Designing a minibinder for a glyoxalase-like domain-containing protein

The target is a glyoxalase-like domain-containing protein: MHVHIDAVDPEKMIRFWGGIPGGGGYSVGEATSPAVLPVVTVLVGTIAEQVQTLIAKGASLVEPHDGLHALMADPEGNRFVVVLDPDHEA

The starting minibinder, our first baseline: SKKIMMAMYEKLLEKYEALKKTSKNKEALREIERLLKELYYKIKYENLSSEEFKEIISRIFYYIYEAQQ

A model of the two together, with the target as the first chain:
Amino acid sequence: MHVHIDAVDPEKMIRFWGGIPGGGGYSVGEATSPAVLPVVTVLVGTIAEQVQTLIAKGASLVEPHDGLHALMADPEGNRFVVVLDPDHEA
Amino acid sequence: SKKIMMAMYEKLLEKYEALKKTSKNKEALREIERLLKELYYKIKYENLSSEEFKEIISRIFYYIYEAQQ
């Protein structure tokens, strides 16, 4: 799946979205987005650990998370979700 | 694993049931219901890949947050 991320500062947003473990298939720039929300998966570790990493990269938590998912916003307020990868604990 | 996918399905179904009580966005609610049925069927009766799971989850979360607005 390929998801487009809208950006006011494309360089900053490319740095944020690039290299996220469990992420991929993003493009940054002008949005003509389908009806999808970006998904970051956690293959190893916990939702809480990934949330901490993403906050350190400039994201914010939109609501309290649980052990199954988190709703977050990127540095420009675009929402995305963090979920466990189906292959977690393989 | 099917256990992780079923746990996510159950969480999303819980969110949907709550949204049915508060949301006026009937179109989004209809889409959530359709996608949840597809997700359940694929978890139970098909070998849903990680990529397919991400795709369905991405669409369900989109409509959940549309319905909350």

Every structure, gain, loss and neutral effect described here is computed rather than measured.

Is the binder mutant M5K/M8F/Q68M an upgrade or a downgrade? A predicted downgrade. In helix 1, K5 still meets target P86 and F8 still meets target L68 and V83, while the binder's loop residue M68 only grazes target E63. Binder K54 gains a salt bridge to target D85, but binder K11 loses its bridge to target D66.

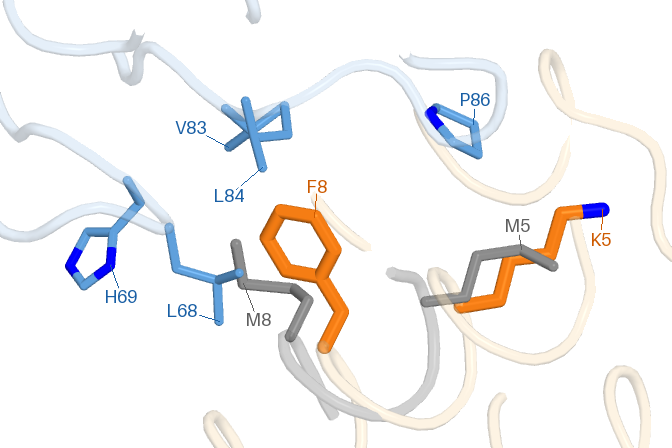
M8F and M5K near target L68, V83 and P86, with old side chains gray, new ones orange and target residues blue. Only one of the repeated predictions is pictured each time, with dashes for its possible hydrogen bonds; the discussion ignores those that don't recur across predictions.

Would E51H/F61L keep, gain or lose binding? It is predicted to lose binding, and the mutant cannot be placed reliably. In baseline helix 3, E51 only skims target M1, whereas F61 rests against target L37, H69 and V81. Leucine may be too small for that largely hydrophobic patch.

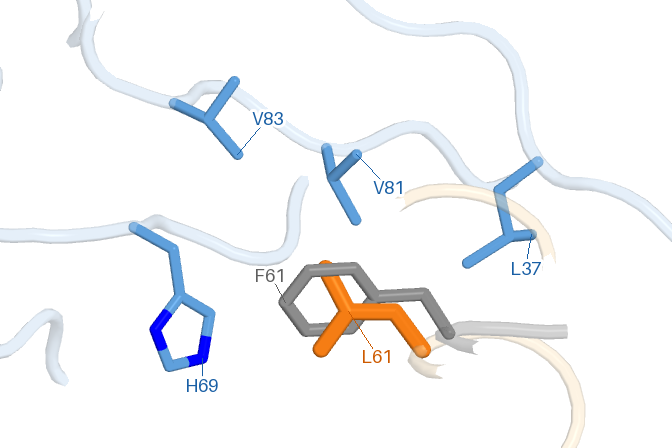
F61L beside target L37, H69, V81 and V83.

With M5Q/R59E in the binder, would the complex be more or less stable? Less stable, by prediction. Q5 stays against target P86, and E59 in helix 3 brushes target A35 and V36 as arginine does. Binder K11 leaves target H69, but the contacts explain little else.

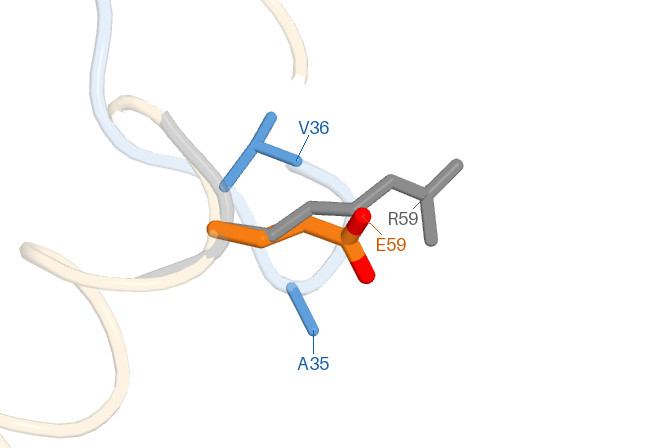
R59E beside target A35 and V36.

What does K11M/F61R do to binding strength? Predicted strength falls sharply, with no dependable binding arrangement. Methionine cannot reproduce K11's salt bridge to target D66, and arginine brings charge to the patch around target L37 and V81. Either could be costly.

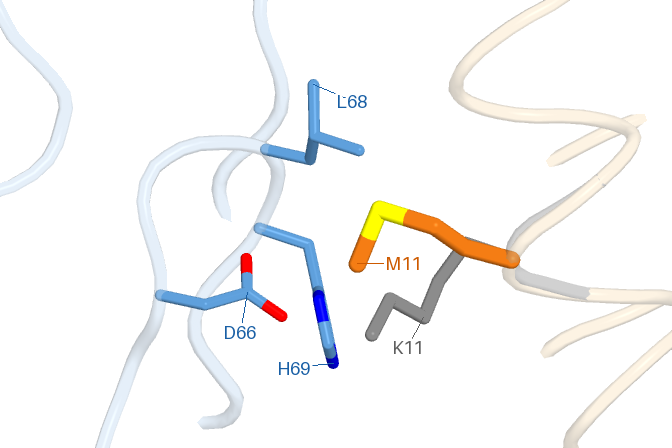
K11M overlaid on the baseline pose, near target D66, L68 and H69.

Is it true that I4S/S50F would impair recognition of the target? True, and severely in the prediction, which leaves the binder's placement uncertain. Serine lacks the bulk that I4 sets against target P86 and H88. In helix 3, phenylalanine lacks the hydroxyl of S50, a residue that hydrogen-bonds to target D85. Both probably loosen the hold on one target loop.

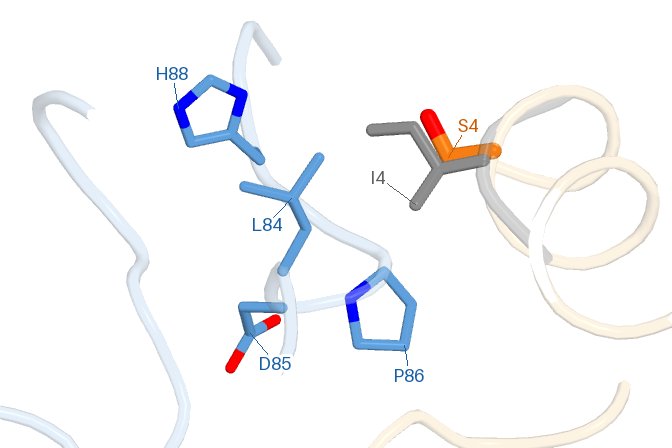
I4S overlaid on the baseline pose, near target L84, D85, P86 and H88.

Is F61R/Y63W enhancing, neutral or detrimental for affinity? It is computed to be strongly detrimental, and no convincing complex emerges. Binder Y63 only grazes target A35, so suspicion falls on placing a charge at F61's hydrophobic site, though the substitutions are not separated.

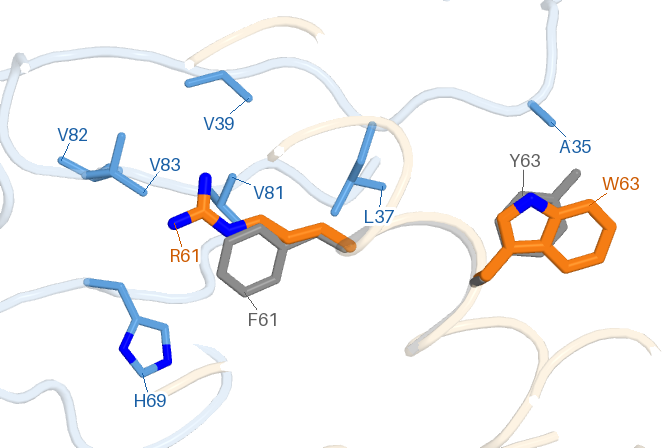
F61R and Y63W overlaid on the baseline pose, near target A35, L37, H69 and V81.

Does N47I/E55R amount to an upgrade or a downgrade? A modelled downgrade. Binder loop position 47 still has no lasting contact, and R55 in helix 3 still meets target M1. The cost may be indirect: binder I4 and S50 leave target P86, and binder S58 loses its backbone hydrogen bond with target L37.

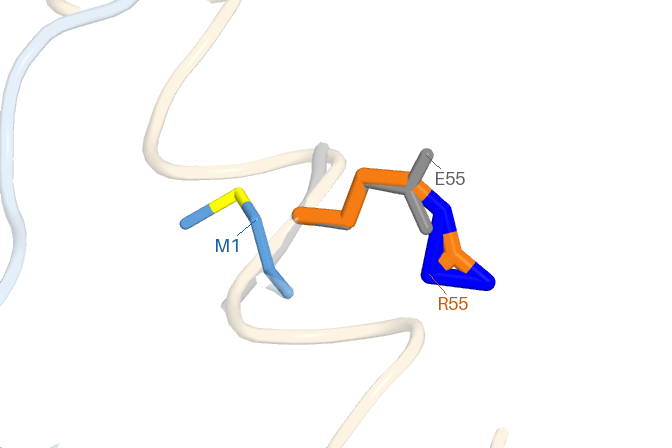
E55R beside target M1.

Should we expect E14K/I57L to keep, gain or lose binding? A gain is predicted, and this mutant becomes the baseline. Position 14 in helix 1 stays off the interface, while L57 in helix 3 keeps target V83 and releases target V39. Binder F61 now reaches target V83 and binder Y65 hydrogen-bonds to target H69, suggesting a better-seated helix.

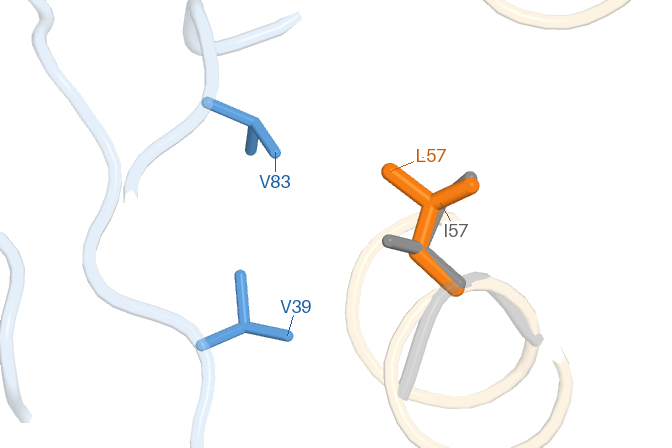
I57L beside target V39 and V83.

Would K14E/N47D make the complex more or less stable? About equally stable in the model, so the baseline stays. Neither position engages the target, although binder Y65 loses its hydrogen bond to target H69. Since reverting position 14 appears harmless, I57L is the likelier source of the preceding gain, with N47D clouding the comparison.

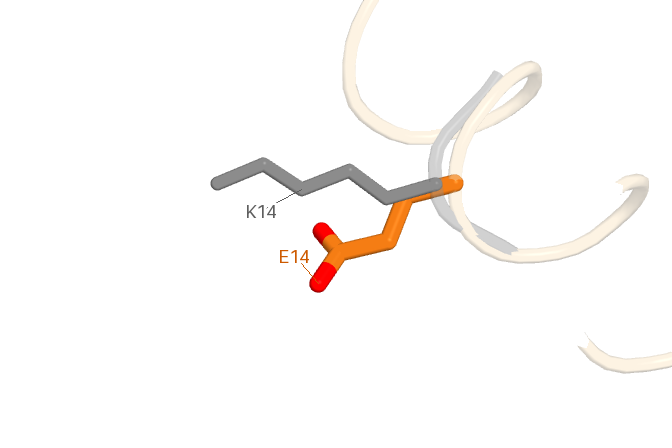
K14E, with no target residue close enough to draw.

How does E55D/L57G/Y62H affect binding strength? Predicted strength drops steeply, and the binder finds no trustworthy position. Glycine removes the side chain that meets target V83 and tends to destabilize helices. The smaller D55 and H62 may also give up contact with target M1 and with target A35 and V36, respectively.

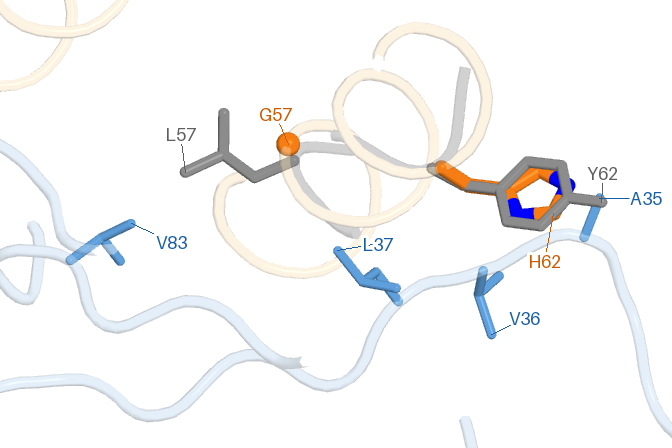
Y62H and L57G overlaid on the baseline pose, near target A35, V36, L37 and V83.

Would M8L/F53W impair recognition? No, predicted recognition improves greatly, and both substitutions enter the baseline. In helix 3, F53 meets only target P86. W53 keeps that contact, reaches target V83 and hydrogen-bonds to the backbone of target L84, using a ring NH that phenylalanine lacks. L8 keeps target V83 but releases target L68, and binder I4 shifts from target P86 to L84. Tryptophan offers a plausible explanation, but the gain belongs to the pair.

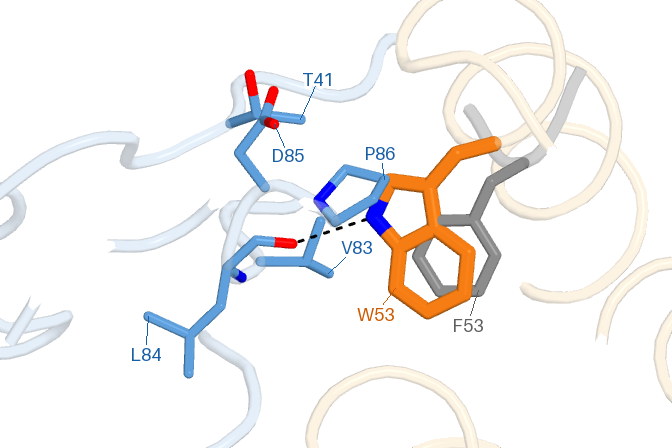
F53W beside target V83, L84 and P86.

How would you classify I4K/E55V: enhancing, neutral or detrimental? Detrimental to predicted affinity. K4 hydrogen-bonds to target H88 but gives up isoleucine's nonpolar contact with target L84 and H88, apparently a poor trade. V55 retains target M1, while binder Y65 loses its hydrogen bond to target H69.

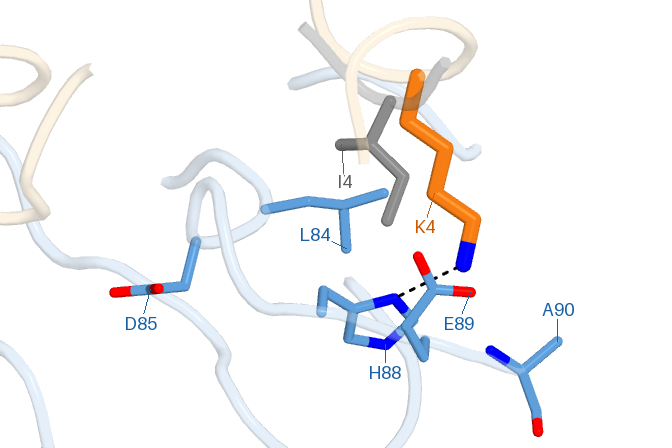
I4K beside target L84, D85 and H88.

Is K11S/K54A/Q68P an upgrade or a downgrade? A predicted upgrade, and the new baseline. S11 forfeits the salt bridge to target D66 and a hydrogen bond to target H69. A54 keeps target V39 but loses target T41 and a hydrogen bond to target G22's backbone, while binder P68 stays clear of the target. In return, binder K15 meets target H69, and binder F61 gains target L37 and V39. Trimming the lysines may let the helices settle closer.

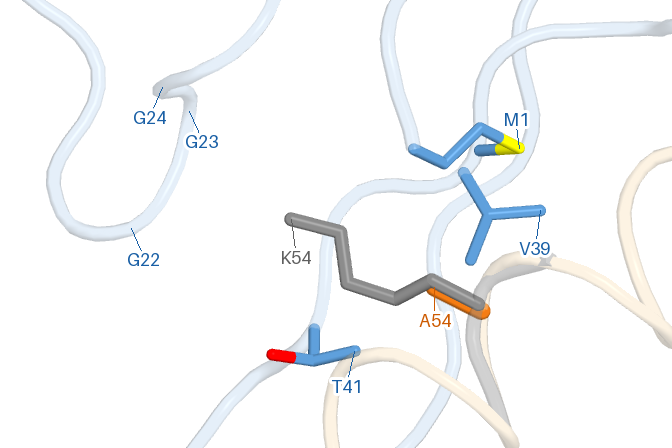
K54A near target G22, V39 and T41.

Is L8I/K15M/F61L likely to keep, gain or lose binding? A large loss is predicted. I8 preserves the current baseline's contacts with target L68 and V83, but M15 scarcely reaches target H69. L61 holds target L37 and V81 while losing target V39, H69 and V83, again suggesting that leucine cannot match the ring's coverage.

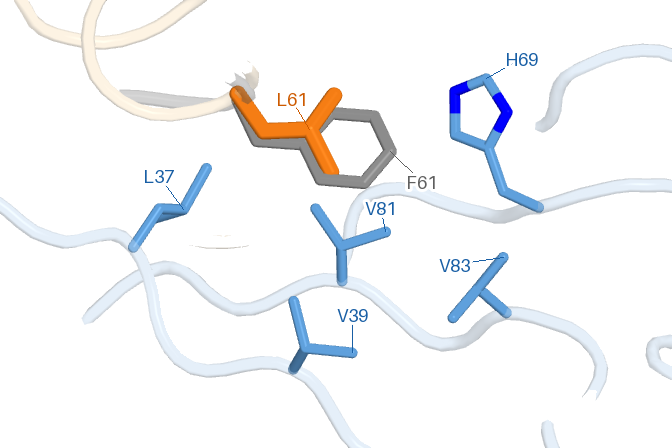
F61L among target L37, V39, H69, V81 and V83.

If S1L/E66D went into the binder, would the complex be more or less stable? Less stable, as modelled. At the binder's N-terminus, L1 touches target P86 and D87 but loses the backbone hydrogen bond to P86. In helix 3, D66 keeps target L37 but loses glutamate's salt bridge to target R79, probably because aspartate is shorter.

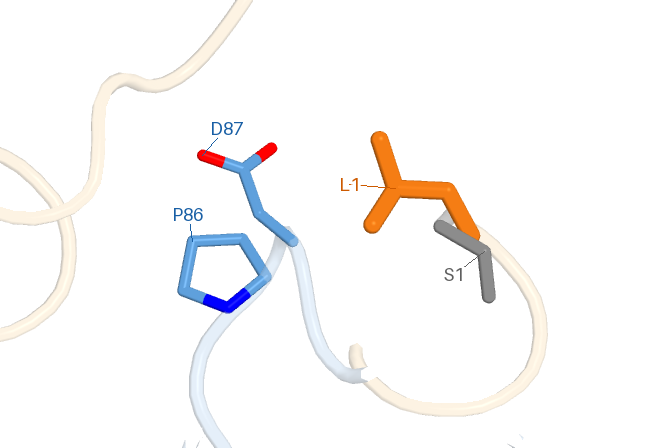
S1L beside target P86 and D87.

What is the impact of S50K/E55Q/S58W on binding strength? Computed strength decreases greatly. K50 forms salt bridges with target D85 and D87, and W58 spreads over target M1 and V36 through V39. Yet Q55 leaves target M1, and binder E51 and W53 lose their hydrogen bonds to the target backbone. Bulk at position 58 may push helix 3 out of place.

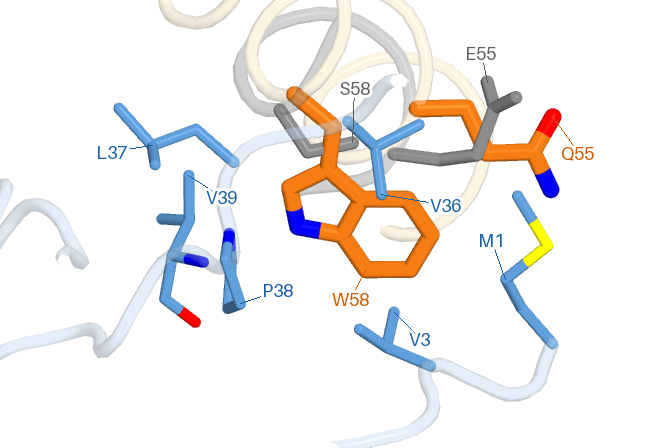
S58W and E55Q near target M1, V36, L37, P38 and V39.

Is it fair to say that L8M/W53F/A54K would impair recognition? Yes, predicted recognition suffers when these starting residues return. K54 recovers target G22 and T41, and M8 matches leucine's contacts. F53, however, loses target V83 and the hydrogen bond to target L84, consistent with a useful role for tryptophan.

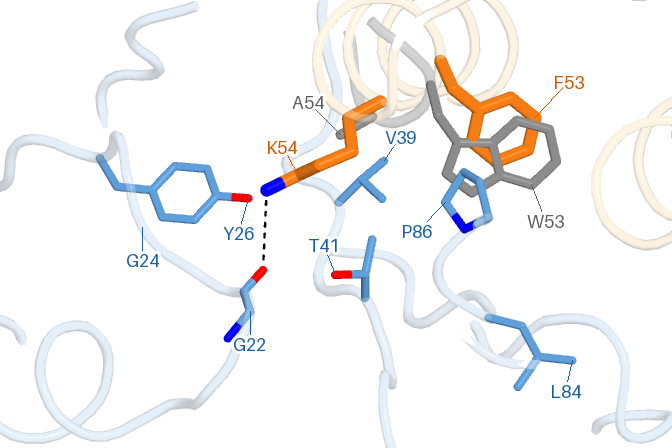
A54K and W53F near target G22, V39, T41, L84 and P86.

Is L8W/W53M/Y65I enhancing, neutral or detrimental? Strongly detrimental to modelled affinity. W8 takes over the hydrogen bond to target L84, but M53 retains only target P86. I65 cannot make tyrosine's hydrogen bonds to target E63 and H69, and binder F61 loses target V39 and V83. Relocating the tryptophan does not appear to cover these losses.

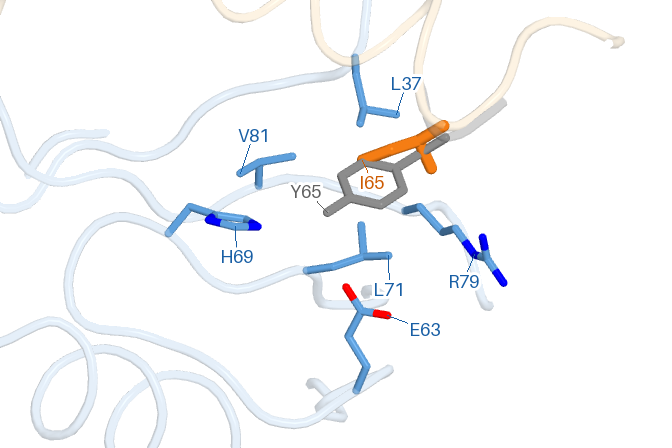
Y65I near target L37, E63, H69 and L71.

Would you call A7M/Y65L an upgrade or a downgrade? A predicted downgrade. M7 in helix 1 makes fuller contact with target L68, and L65 keeps target L37 and L71 while adding R79. But the hydrogen bonds to target E63 and H69 disappear, again suggesting that tyrosine supplies more than hydrophobic bulk.

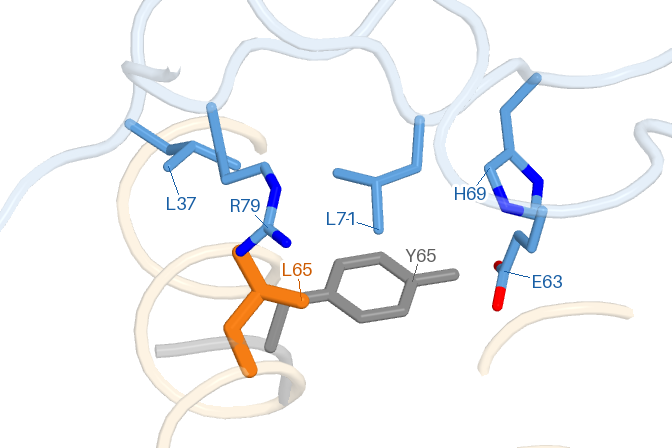
Y65L near target L37, E63, H69, L71 and R79.

The best design carries M8L/K11S/E14K/F53W/K54A/I57L/Q68P. It is predicted to bind far better than the start, with a confidently modelled interface: SKKIMMALYESLLKKYEALKKTSKNKEALREIERLLKELYYKIKYENLSSEEWAEILSRIFYYIYEAPQ

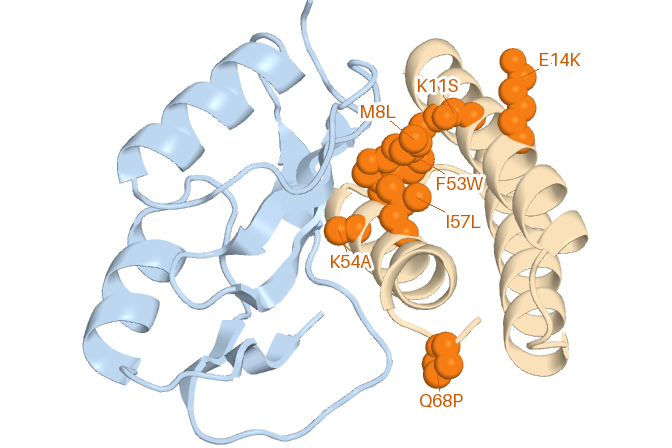
The final complex, with the target pale blue, the binder pale orange and side chains that differ from the start as orange spheres.

The predictions favor a binder whose helix 3 covers the hydrophobic surface of target L37, V39, V81 and V83. On the binder, that means a broad aromatic ring at F61, leucine at 57, and aromatics that also hydrogen-bond: W53 to the backbone of target L84, and Y65 to target E63 and H69. Helix 1 supports them with nonpolar I4 and L8. Around the edge, favored designs pair binder S1 with target P86, binder S50 with target D85 and binder E66 with target R79, and keep binder positions 11, 54 and 58 small.

Because the substitutions come in groups, these individual preferences remain inferences. The predictions argue against charge at binder positions 4 and 61, aliphatic replacements for the rings at 61 and 65, glycine at 57, and bulk at 50 or 58, even when that bulk creates new contacts.